# Minibinder design against a Micrarchaeota ACT domain protein

The target is an ACT domain-containing protein from Candidatus Micrarchaeota, possibly one domain of a longer chain. Its binding site lies mostly on beta strands, with a hydrophobic center and charged edges. The 94-residue binder meets it with its first and fourth helices.

Target sequence: MKELTIFAEDRVGLLAKISNKLSEKKININYISAESIGGTAVIHLVVKDAEKVKRVLEEAGFLTAVSDVLVLKLTDRPGEMGTVAAILAFKGVNIRSVYSLEKKGKGGIFAFKVDDIKKAKEAVRSYVYTGMD

Starting binder: MTSAERRFKDAEELIVKDNIEKNPENRDLGEELLRIIENGFSPGYSEEEFEKEHRRLKRKLEKKREDPGIQELMMLLKLLYRVVKHMYKRRRRQ

Co-folded model of the target and the binder:
């Protein structure tokens, strides 16, 4: 799983244009968020085939970045997020951001942006989610 | 800086680095943009100095505006300016 970030001028119909282009190529989006900062749209996608999505969107004229993201499945038990954060801190891994991808059953799926993806994945391997479609 | 501003900064730096790798003839301009990104988001960095750096790089890029790699840097600089100016305005209200 990778995160793809899209930059554009914020204008009417931007998200629809992106969604239509990806649908034309039969690309499934597991997560999308969009925000505007000073008239600049910043859109984040979590996708399986980030290099294909990057090519599709660049052909459509969008600026894109691909970055690593760690997708973890956490239970609803109190303190489990704190436990994962403590493990990563003990191993010297900095968490840059965390966001929710979905709630499913008794657990949640979360994306972690970290400074060392290989070390993070090893440290929290038992939490790694592999069922993203 | 907000989480959104952090994510923008990190992603923009990745795009500029990719641009430098694909367009080594324009390396100096891409590296100048990386410095402006870092300075614009630095606590205590002068808004007046950011504006000066922005104008200087914008003029350099405009001289080569037919180059697709330069066109990408020009768009990145434009988007950066909007985000950084928004950040300064937000900081003044806090």
């Amino acid at each position: 799983m990778k995160e793809l970030t899209i930059f554009a001028e914020d204008r009417v119909g931007l998200l629809a244009k992106i969604s239509n282009k990806l649908s034309e190529k039969k690309i499934n989006i597991n997560y999308i968020s969009a925000e505007s900062i000073g008239g600049t749209a910043v859109i984040h996608l979590v996708v399986k085939d980030a290099e294909k999505v990057k090519r599709v969107l660049e052909e459509a004229g969008f600026l894109t970045a691909v970055s690593d993201v760690l997708v973890l499945k956490l239970t609803d038990r109190p303190g489990e997020m704190g436990t994962v954060a403590a493990i990563l801190a003990f191993k010297g891994v900095n968490i840059r951001s965390v966001y929710s991808l979905e709630k499913k059953g008794k657990g949640g799926i979360f994306a972690f942006k970290v400074d060392d993806i290989k070390k993070a994945k090893e440290a929290v391997r038992s939490y790694v989610y592999t069922g993203m479609d | 800086m907000t989480s959104a501003e952090r994510r923008f900064k990190d992603a923009e730096e990745l795009i500029v680095k990719d641009n430098i790798e694909k367009n080594p003839e324009n390396r100096d301009l891409g590296e100048e943009l990386l410095r402006i990104i870092e300075n614009g988001f630095s606590p205590g960095y002068s808004e007046e100095e950011f504006e000066k750096e922005h104008r200087r790089l914008k003029r350099k890029l405009e001289k080569k505006r037919e180059d697709p790699g330069i066109q990408e840097l020009m768009m990145l600089l434009k988007l950066l300016y909007r985000v950084v100016k928004h950040m300064y305005k937000r900081r003044r209200r806090q």

All structures and binding outcomes here come from computation, and none is measured. Each round makes replacements in the template, the best binder so far, and is judged against it.

## Round 1: histidine in place of Arg82

Binder Arg82, on helix 4, forms a salt bridge with target Glu9. With histidine, predicted affinity is about the same. The ring only grazes target Gly38 and Thr40, so the bridge seems dispensable in this template.

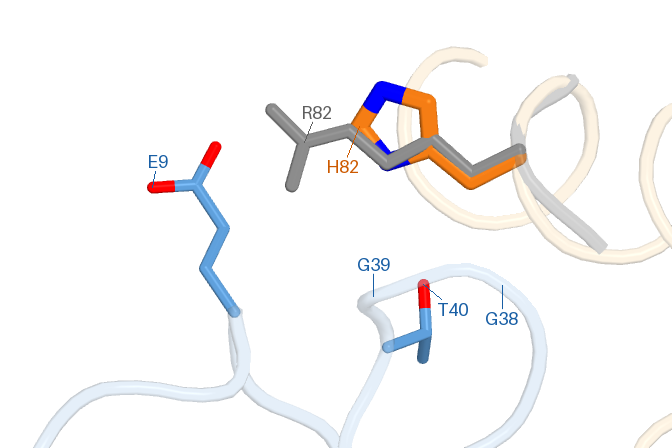
Histidine in place of Arg82 near target Glu9 and Thr40, with the old side chain gray, the new one orange and target residues blue. Dashes in these pictures mark polar contacts in a single prediction; the text goes by what most predictions agree on, which may be fewer bonds.

## Round 2: methionine in place of Ala11, isoleucine in place of Met75

Binder Ala11 rests on target Thr5 and Phe7, and binder Met75 on target Leu63. Together the replacements are predicted to impair binding. Both keep those contacts, and Met11 also reaches target Ala65 and Ser67. Binder Glu12 leaves target Phe7, perhaps because extra bulk shifts helix 1, but either replacement could be responsible.

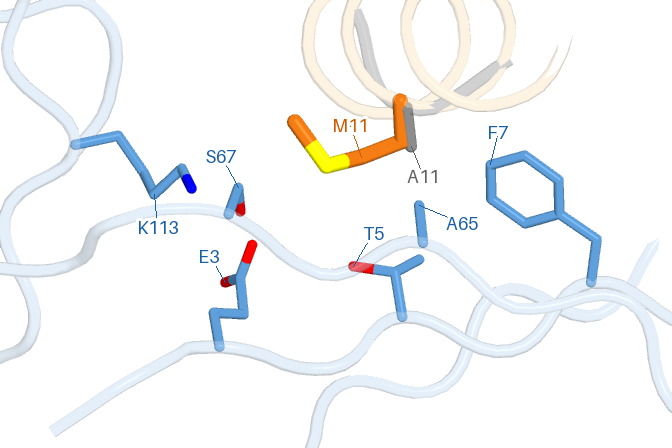
Methionine in place of Ala11, with target Thr5, Phe7, Ala65 and Ser67.

## Round 3: proline in place of Leu79

Binder Leu79 packs against target Phe7 and Thr40. Proline leaves predicted affinity essentially unchanged. It scarcely reaches Thr40 and usually strains a helix, which suggests that the leucine contributes little.

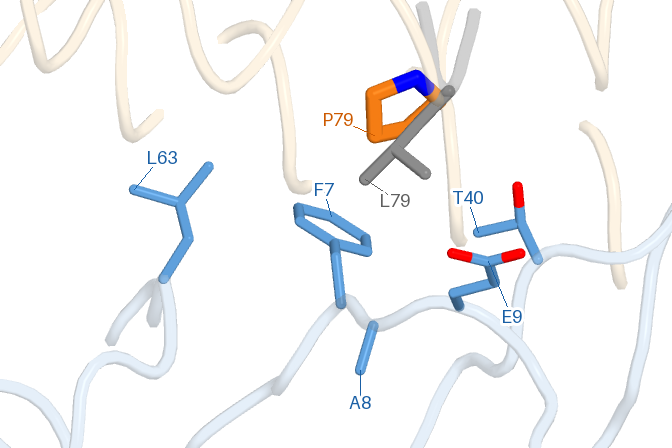
Proline in place of Leu79, with target Phe7 and Thr40.

## Round 4: tryptophan in place of Phe8, glutamate in place of Ala11

Binder Phe8 and Ala11 both touch target Phe7, and Ala11 also meets target Thr5. The pair is predicted to destabilize the complex. No reliable binding arrangement emerges, so crowding by tryptophan and burial of a charge remain only possible causes.

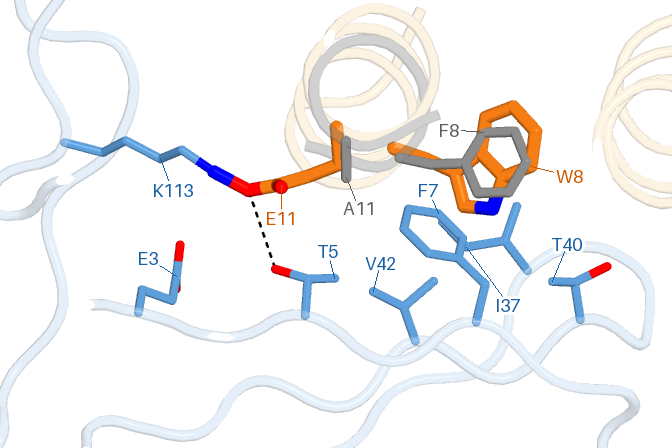
Tryptophan in place of Phe8 and glutamate in place of Ala11, with target Thr5 and Phe7.

## Round 5: valine in place of Ala11, glutamate in place of Val83

Binder Ala11 sits on target Thr5 and Phe7, while binder Val83 covers target Ile37 and Thr40. Predicted affinity is lower. Val11 retains alanine's partners, but Glu83 only brushes target Ile37 and Gly38, and binder Arg7 loses target His44 and Tyr99. Charge beside a nonpolar surface or bulk at position 11 may be the cause.

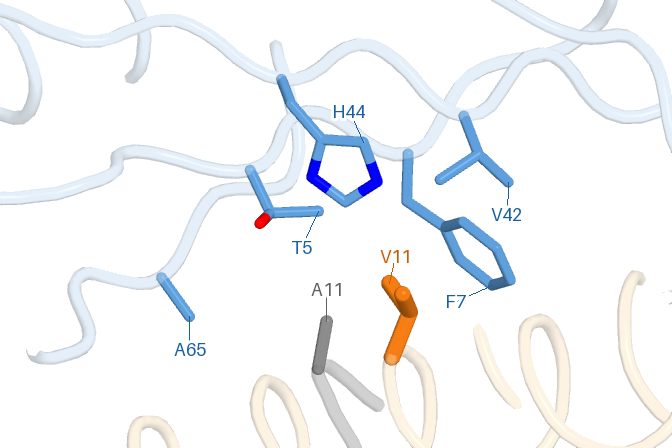
Valine in place of Ala11, with target Thr5 and Phe7.

## Round 6: tyrosine in place of Phe8

Binder Phe8 lies against target Phe7. Tyrosine makes no clear difference to predicted binding. Its ring keeps that contact, and the hydroxyl apparently adds nothing.

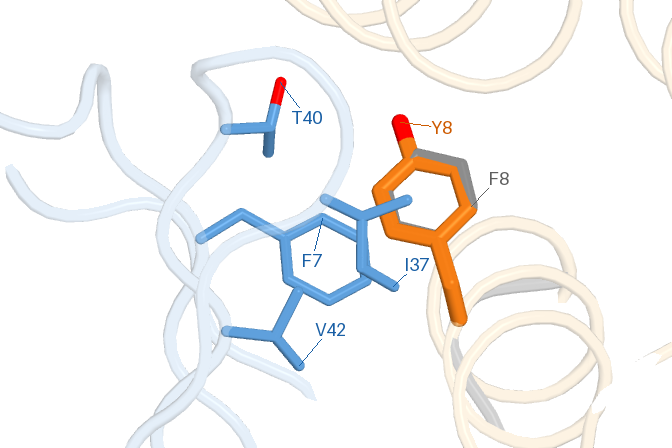
Tyrosine in place of Phe8, beside target Phe7.

## Round 7: asparagine in place of Leu79

Binder Leu79 spans target Phe7 and Thr40. With asparagine, the complex is predicted to be about as stable. Only the Thr40 contact remains, again implying that leucine's packing is expendable.

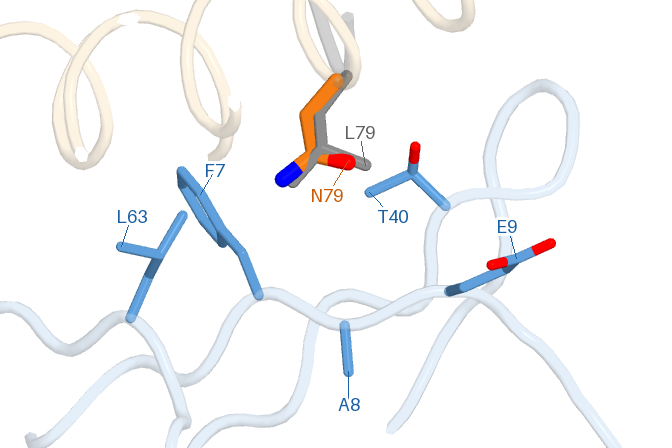
Asparagine in place of Leu79, with target Phe7 and Thr40.

## Round 8: histidine in place of Leu79

The same binder leucine, touching target Phe7 and Thr40, becomes histidine. This is predicted to boost binding greatly, and the design becomes the template. His79 packs against target Ala8 and Thr40 and hydrogen-bonds to Thr40, while binder Asp18 gains a salt bridge with target Lys54. The ring probably suits this partly polar spot by combining packing with a hydrogen bond, which neither proline nor asparagine achieves.

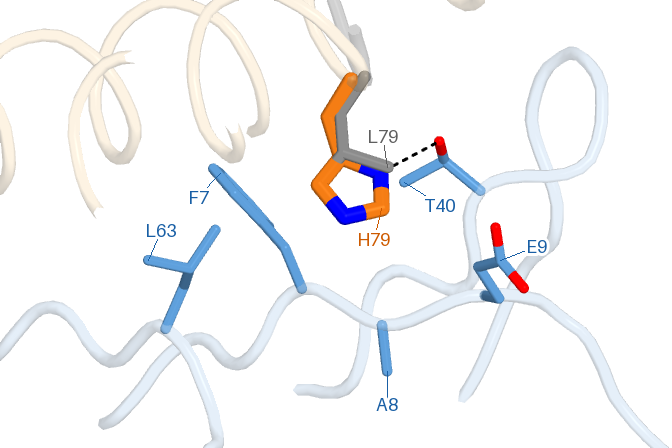
Histidine in place of Leu79, with target Phe7, Ala8 and Thr40.

## Round 9: leucine in place of Glu12, alanine in place of Arg82

Binder Glu12 leans on target Phe7, and binder Arg82 pairs with target Glu9. The replacements are predicted to diminish binding. Leu12 stays on Phe7, but Ala82 cannot pair with Glu9, and binder Asp18 loses target Lys54. Since losing the Glu9 bridge is tolerated in round 1, it may not be the explanation.

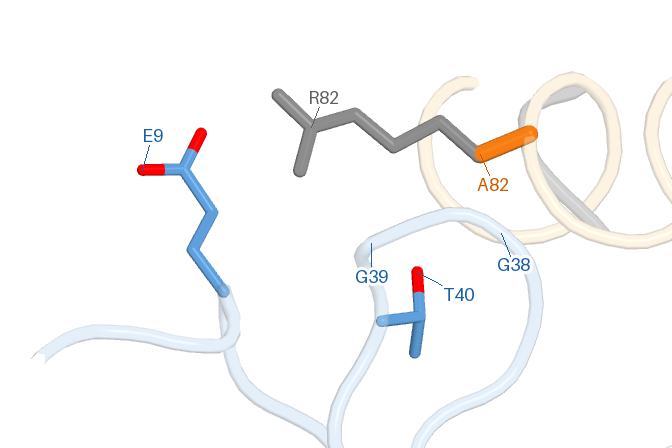
Alanine in place of Arg82, with target Glu9, Gly38 and Thr40.

## Round 10: histidine in place of Arg7

Binder Arg7 bridges to target Glu3, hydrogen-bonds to target His44 and packs on that residue and target Tyr99. Predicted affinity holds steady with histidine. It keeps the His44 packing and hydrogen-bonds to target Ser97, which may offset the lost contacts.

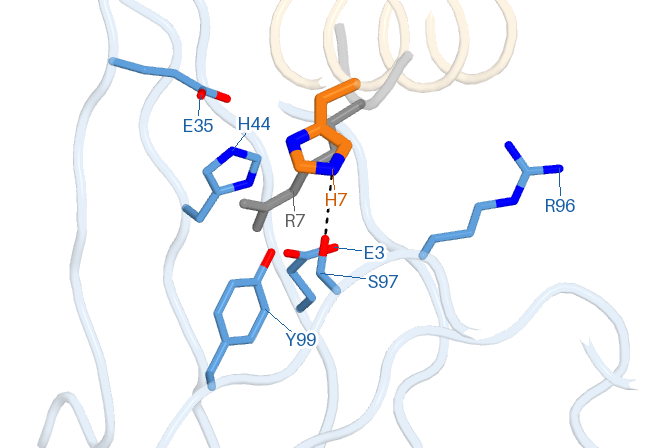
Histidine in place of Arg7, with target Glu3, His44, Ser97 and Tyr99.

## Round 11: arginine in place of Glu5

Binder Glu5 makes only glancing contact with target Ile37. Arginine is predicted to impair binding. Its own contact is just as marginal and does not explain the result, although two salt bridges vanish elsewhere: binder Asp18 to target Lys54, and binder Lys78 to target Glu9.

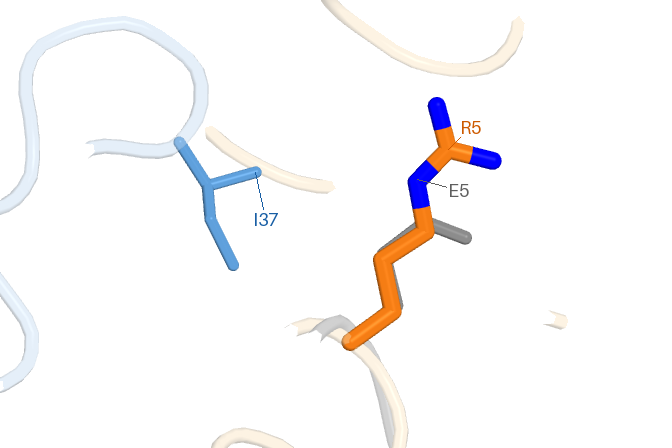
Arginine in place of Glu5, near target Ile37.

## Round 12: asparagine in place of Asp18, leucine in place of Arg82

Binder Asp18 pairs with target Lys54, close to the like-charged target Glu58, and binder Arg82 pairs with target Glu9. Predicted affinity is lower after both change. Asn18 has no lasting target contact, and Leu82 just skims target Gly38 and Thr40. Losing both bridges is a plausible cause, though their shares are unknown.

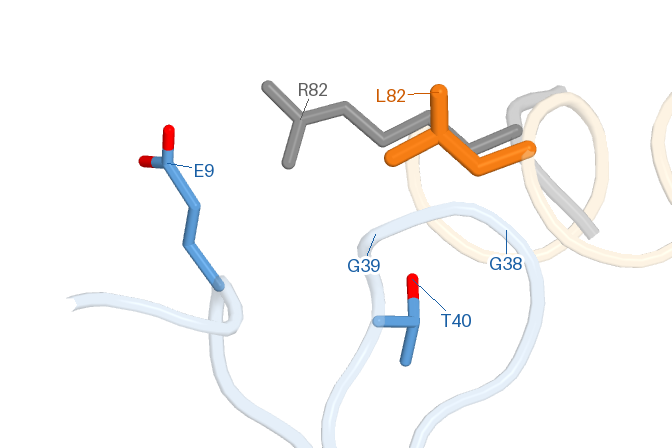
Leucine in place of Arg82, with target Glu9, Gly38 and Thr40.

## Round 13: lysine in place of Ala4

Binder Ala4 touches target Ile37. Lysine has little effect on predicted affinity. It extends the packing to target Glu35 but forms no salt bridge, so the added contact seems to be worth little.

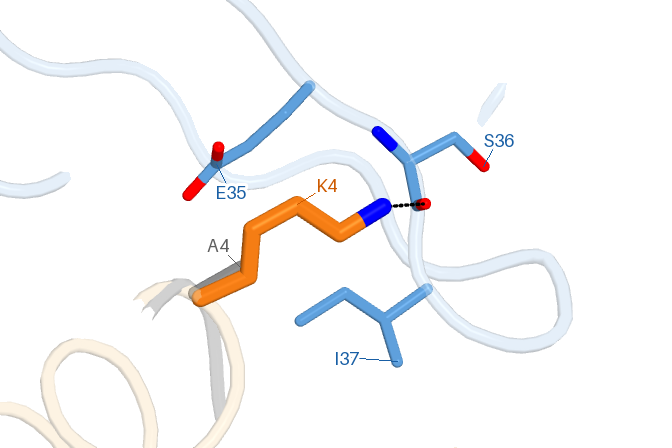
Lysine in place of Ala4, with target Glu35 and Ile37.

## Round 14: lysine in place of Ala4, methionine in place of Ile15

Binder Ala4 meets target Ile37, and binder Ile15 nestles among target Phe7, Leu63, Thr64 and Ala65. The combination is predicted to improve binding and becomes the template. Lys4 packs as in round 13, while Met15 keeps isoleucine's partners and adds target Thr5. Because lysine alone changes little, the gain probably comes from methionine's longer, flexible chain fitting this patch, alone or in concert with lysine.

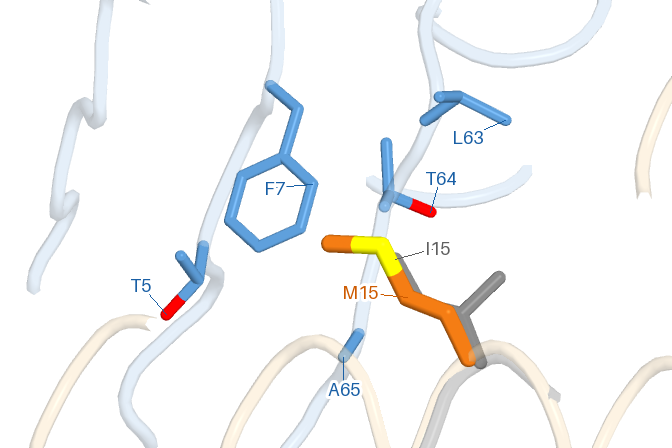
Methionine in place of Ile15, with target Thr5, Phe7, Leu63, Thr64 and Ala65.

## Round 15: tyrosine in place of Lys4, glycine in place of Phe8

Binder Lys4 lies along target Glu35 and Ile37, and binder Phe8 against target Phe7. Predicted affinity is much lower. Tyr4 keeps only Glu35, Gly8 hardly reaches the target, and binder Ala11 also loses Phe7. Glycine likely leaves a cavity and loosens the helix, but tyrosine may contribute too.

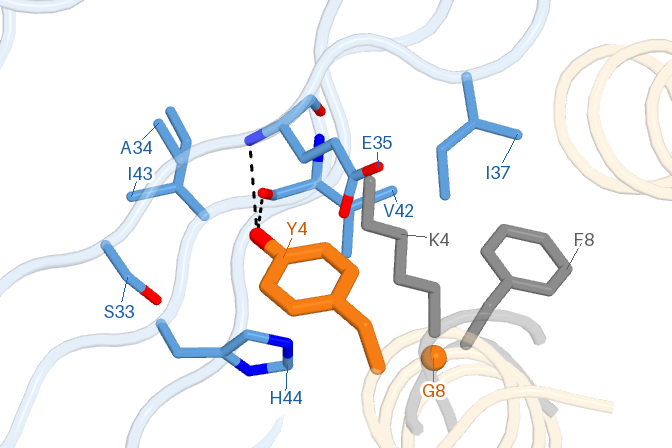
Tyrosine in place of Lys4 and glycine in place of Phe8, with target Glu35, Ile37, Val42 and His44.

## Round 16: arginine in place of His79

In this template, binder His79 packs on target Phe7, Ala8 and Thr40, hydrogen-bonding to the last. Arginine is predicted to destabilize the complex severely. It gives up Phe7 and the hydrogen bond and bridges to target Glu9, which binder Lys78 loses. The new bridge thus seems merely to displace another while sacrificing histidine's fit.

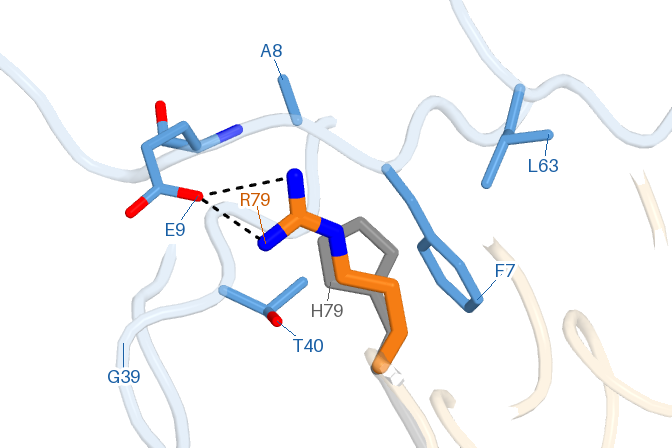
Arginine in place of His79, with target Phe7, Ala8, Glu9 and Thr40.

## Round 17: glutamate in place of Arg7, phenylalanine in place of Met15

Binder Arg7 now bridges to target Glu35 and packs on target His44, Ser97 and Tyr99. Binder Met15 fills the patch between target Thr5 and Leu63. The replacements are predicted to diminish binding sharply. Glu7 instead bonds to target His44 and Lys113, and Phe15 adds target Ile6 to methionine's contacts. Negative charge near target acids or an oversized ring could outweigh these gains.

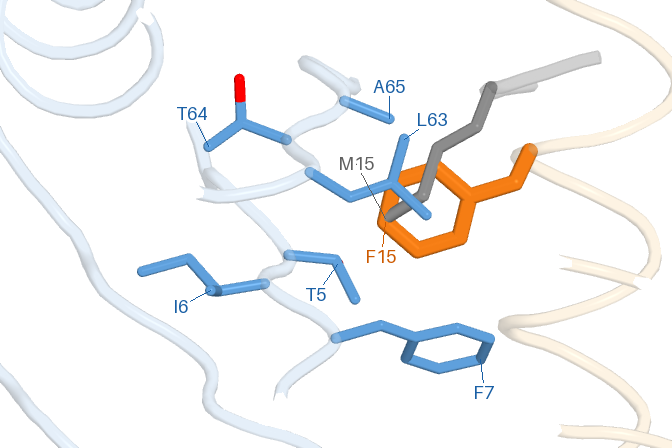
Phenylalanine in place of Met15, with target Thr5, Ile6, Phe7 and Leu63.

## Round 18: tyrosine in place of Glu72

Binder Glu72 packs on target Leu63, near the like-charged target Glu58. With tyrosine, predicted affinity is roughly level, and the template stays. Tyr72 keeps Leu63 and hydrogen-bonds to Glu58 and the target's Thr64 backbone, but binder His79 loses target Phe7, so the changes may cancel.

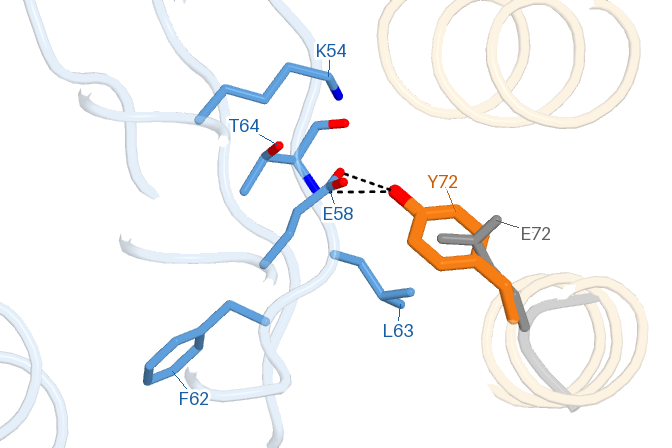
Tyrosine in place of Glu72, with target Glu58, Leu63 and Thr64.

## The resulting design

The best design comes from round 14 and carries Lys4, Met15 and His79. Its interface is modelled with confidence, and its predicted affinity is much higher than the starting binder's.

Final binder: MTSKERRFKDAEELMVKDNIEKNPENRDLGEELLRIIENGFSPGYSEEEFEKEHRRLKRKLEKKREDPGIQELMMLLKHLYRVVKHMYKRRRRQ

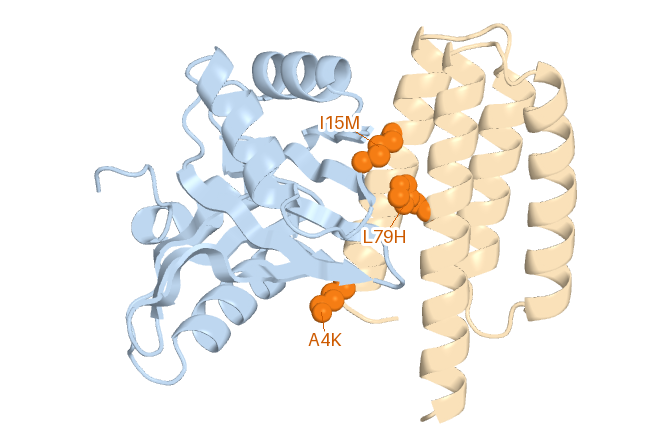
The final complex, with the target pale blue, the binder pale orange and side chains that differ from the start as orange spheres.

## What this target wants from a binder

The predictions favor close coverage of target Phe7 and Leu63. On the binder, that means an aromatic ring at position 8, methionine at 15 and probably a small residue at 11, where every larger one appears in a losing pair. The clearest preference is histidine at binder position 79, hydrogen-bonded to target Thr40.

Around this core, the favored design keeps binder Val83 on target Ile37, and salt bridges from binder Asp18 to target Lys54 and from binder Lys78 and Arg82 to target Glu9. Binder position 7 accepts arginine or histidine, position 4 alanine or lysine, and position 72 glutamate or tyrosine.

The predictions disfavor arginine at binder positions 5 and 79. Less certainly, since these come only in pairs, they argue against glycine or tryptophan at 8, phenylalanine at 15, and glutamate at 7, 11 or 83. Additional contacts alone do not reliably raise predicted affinity.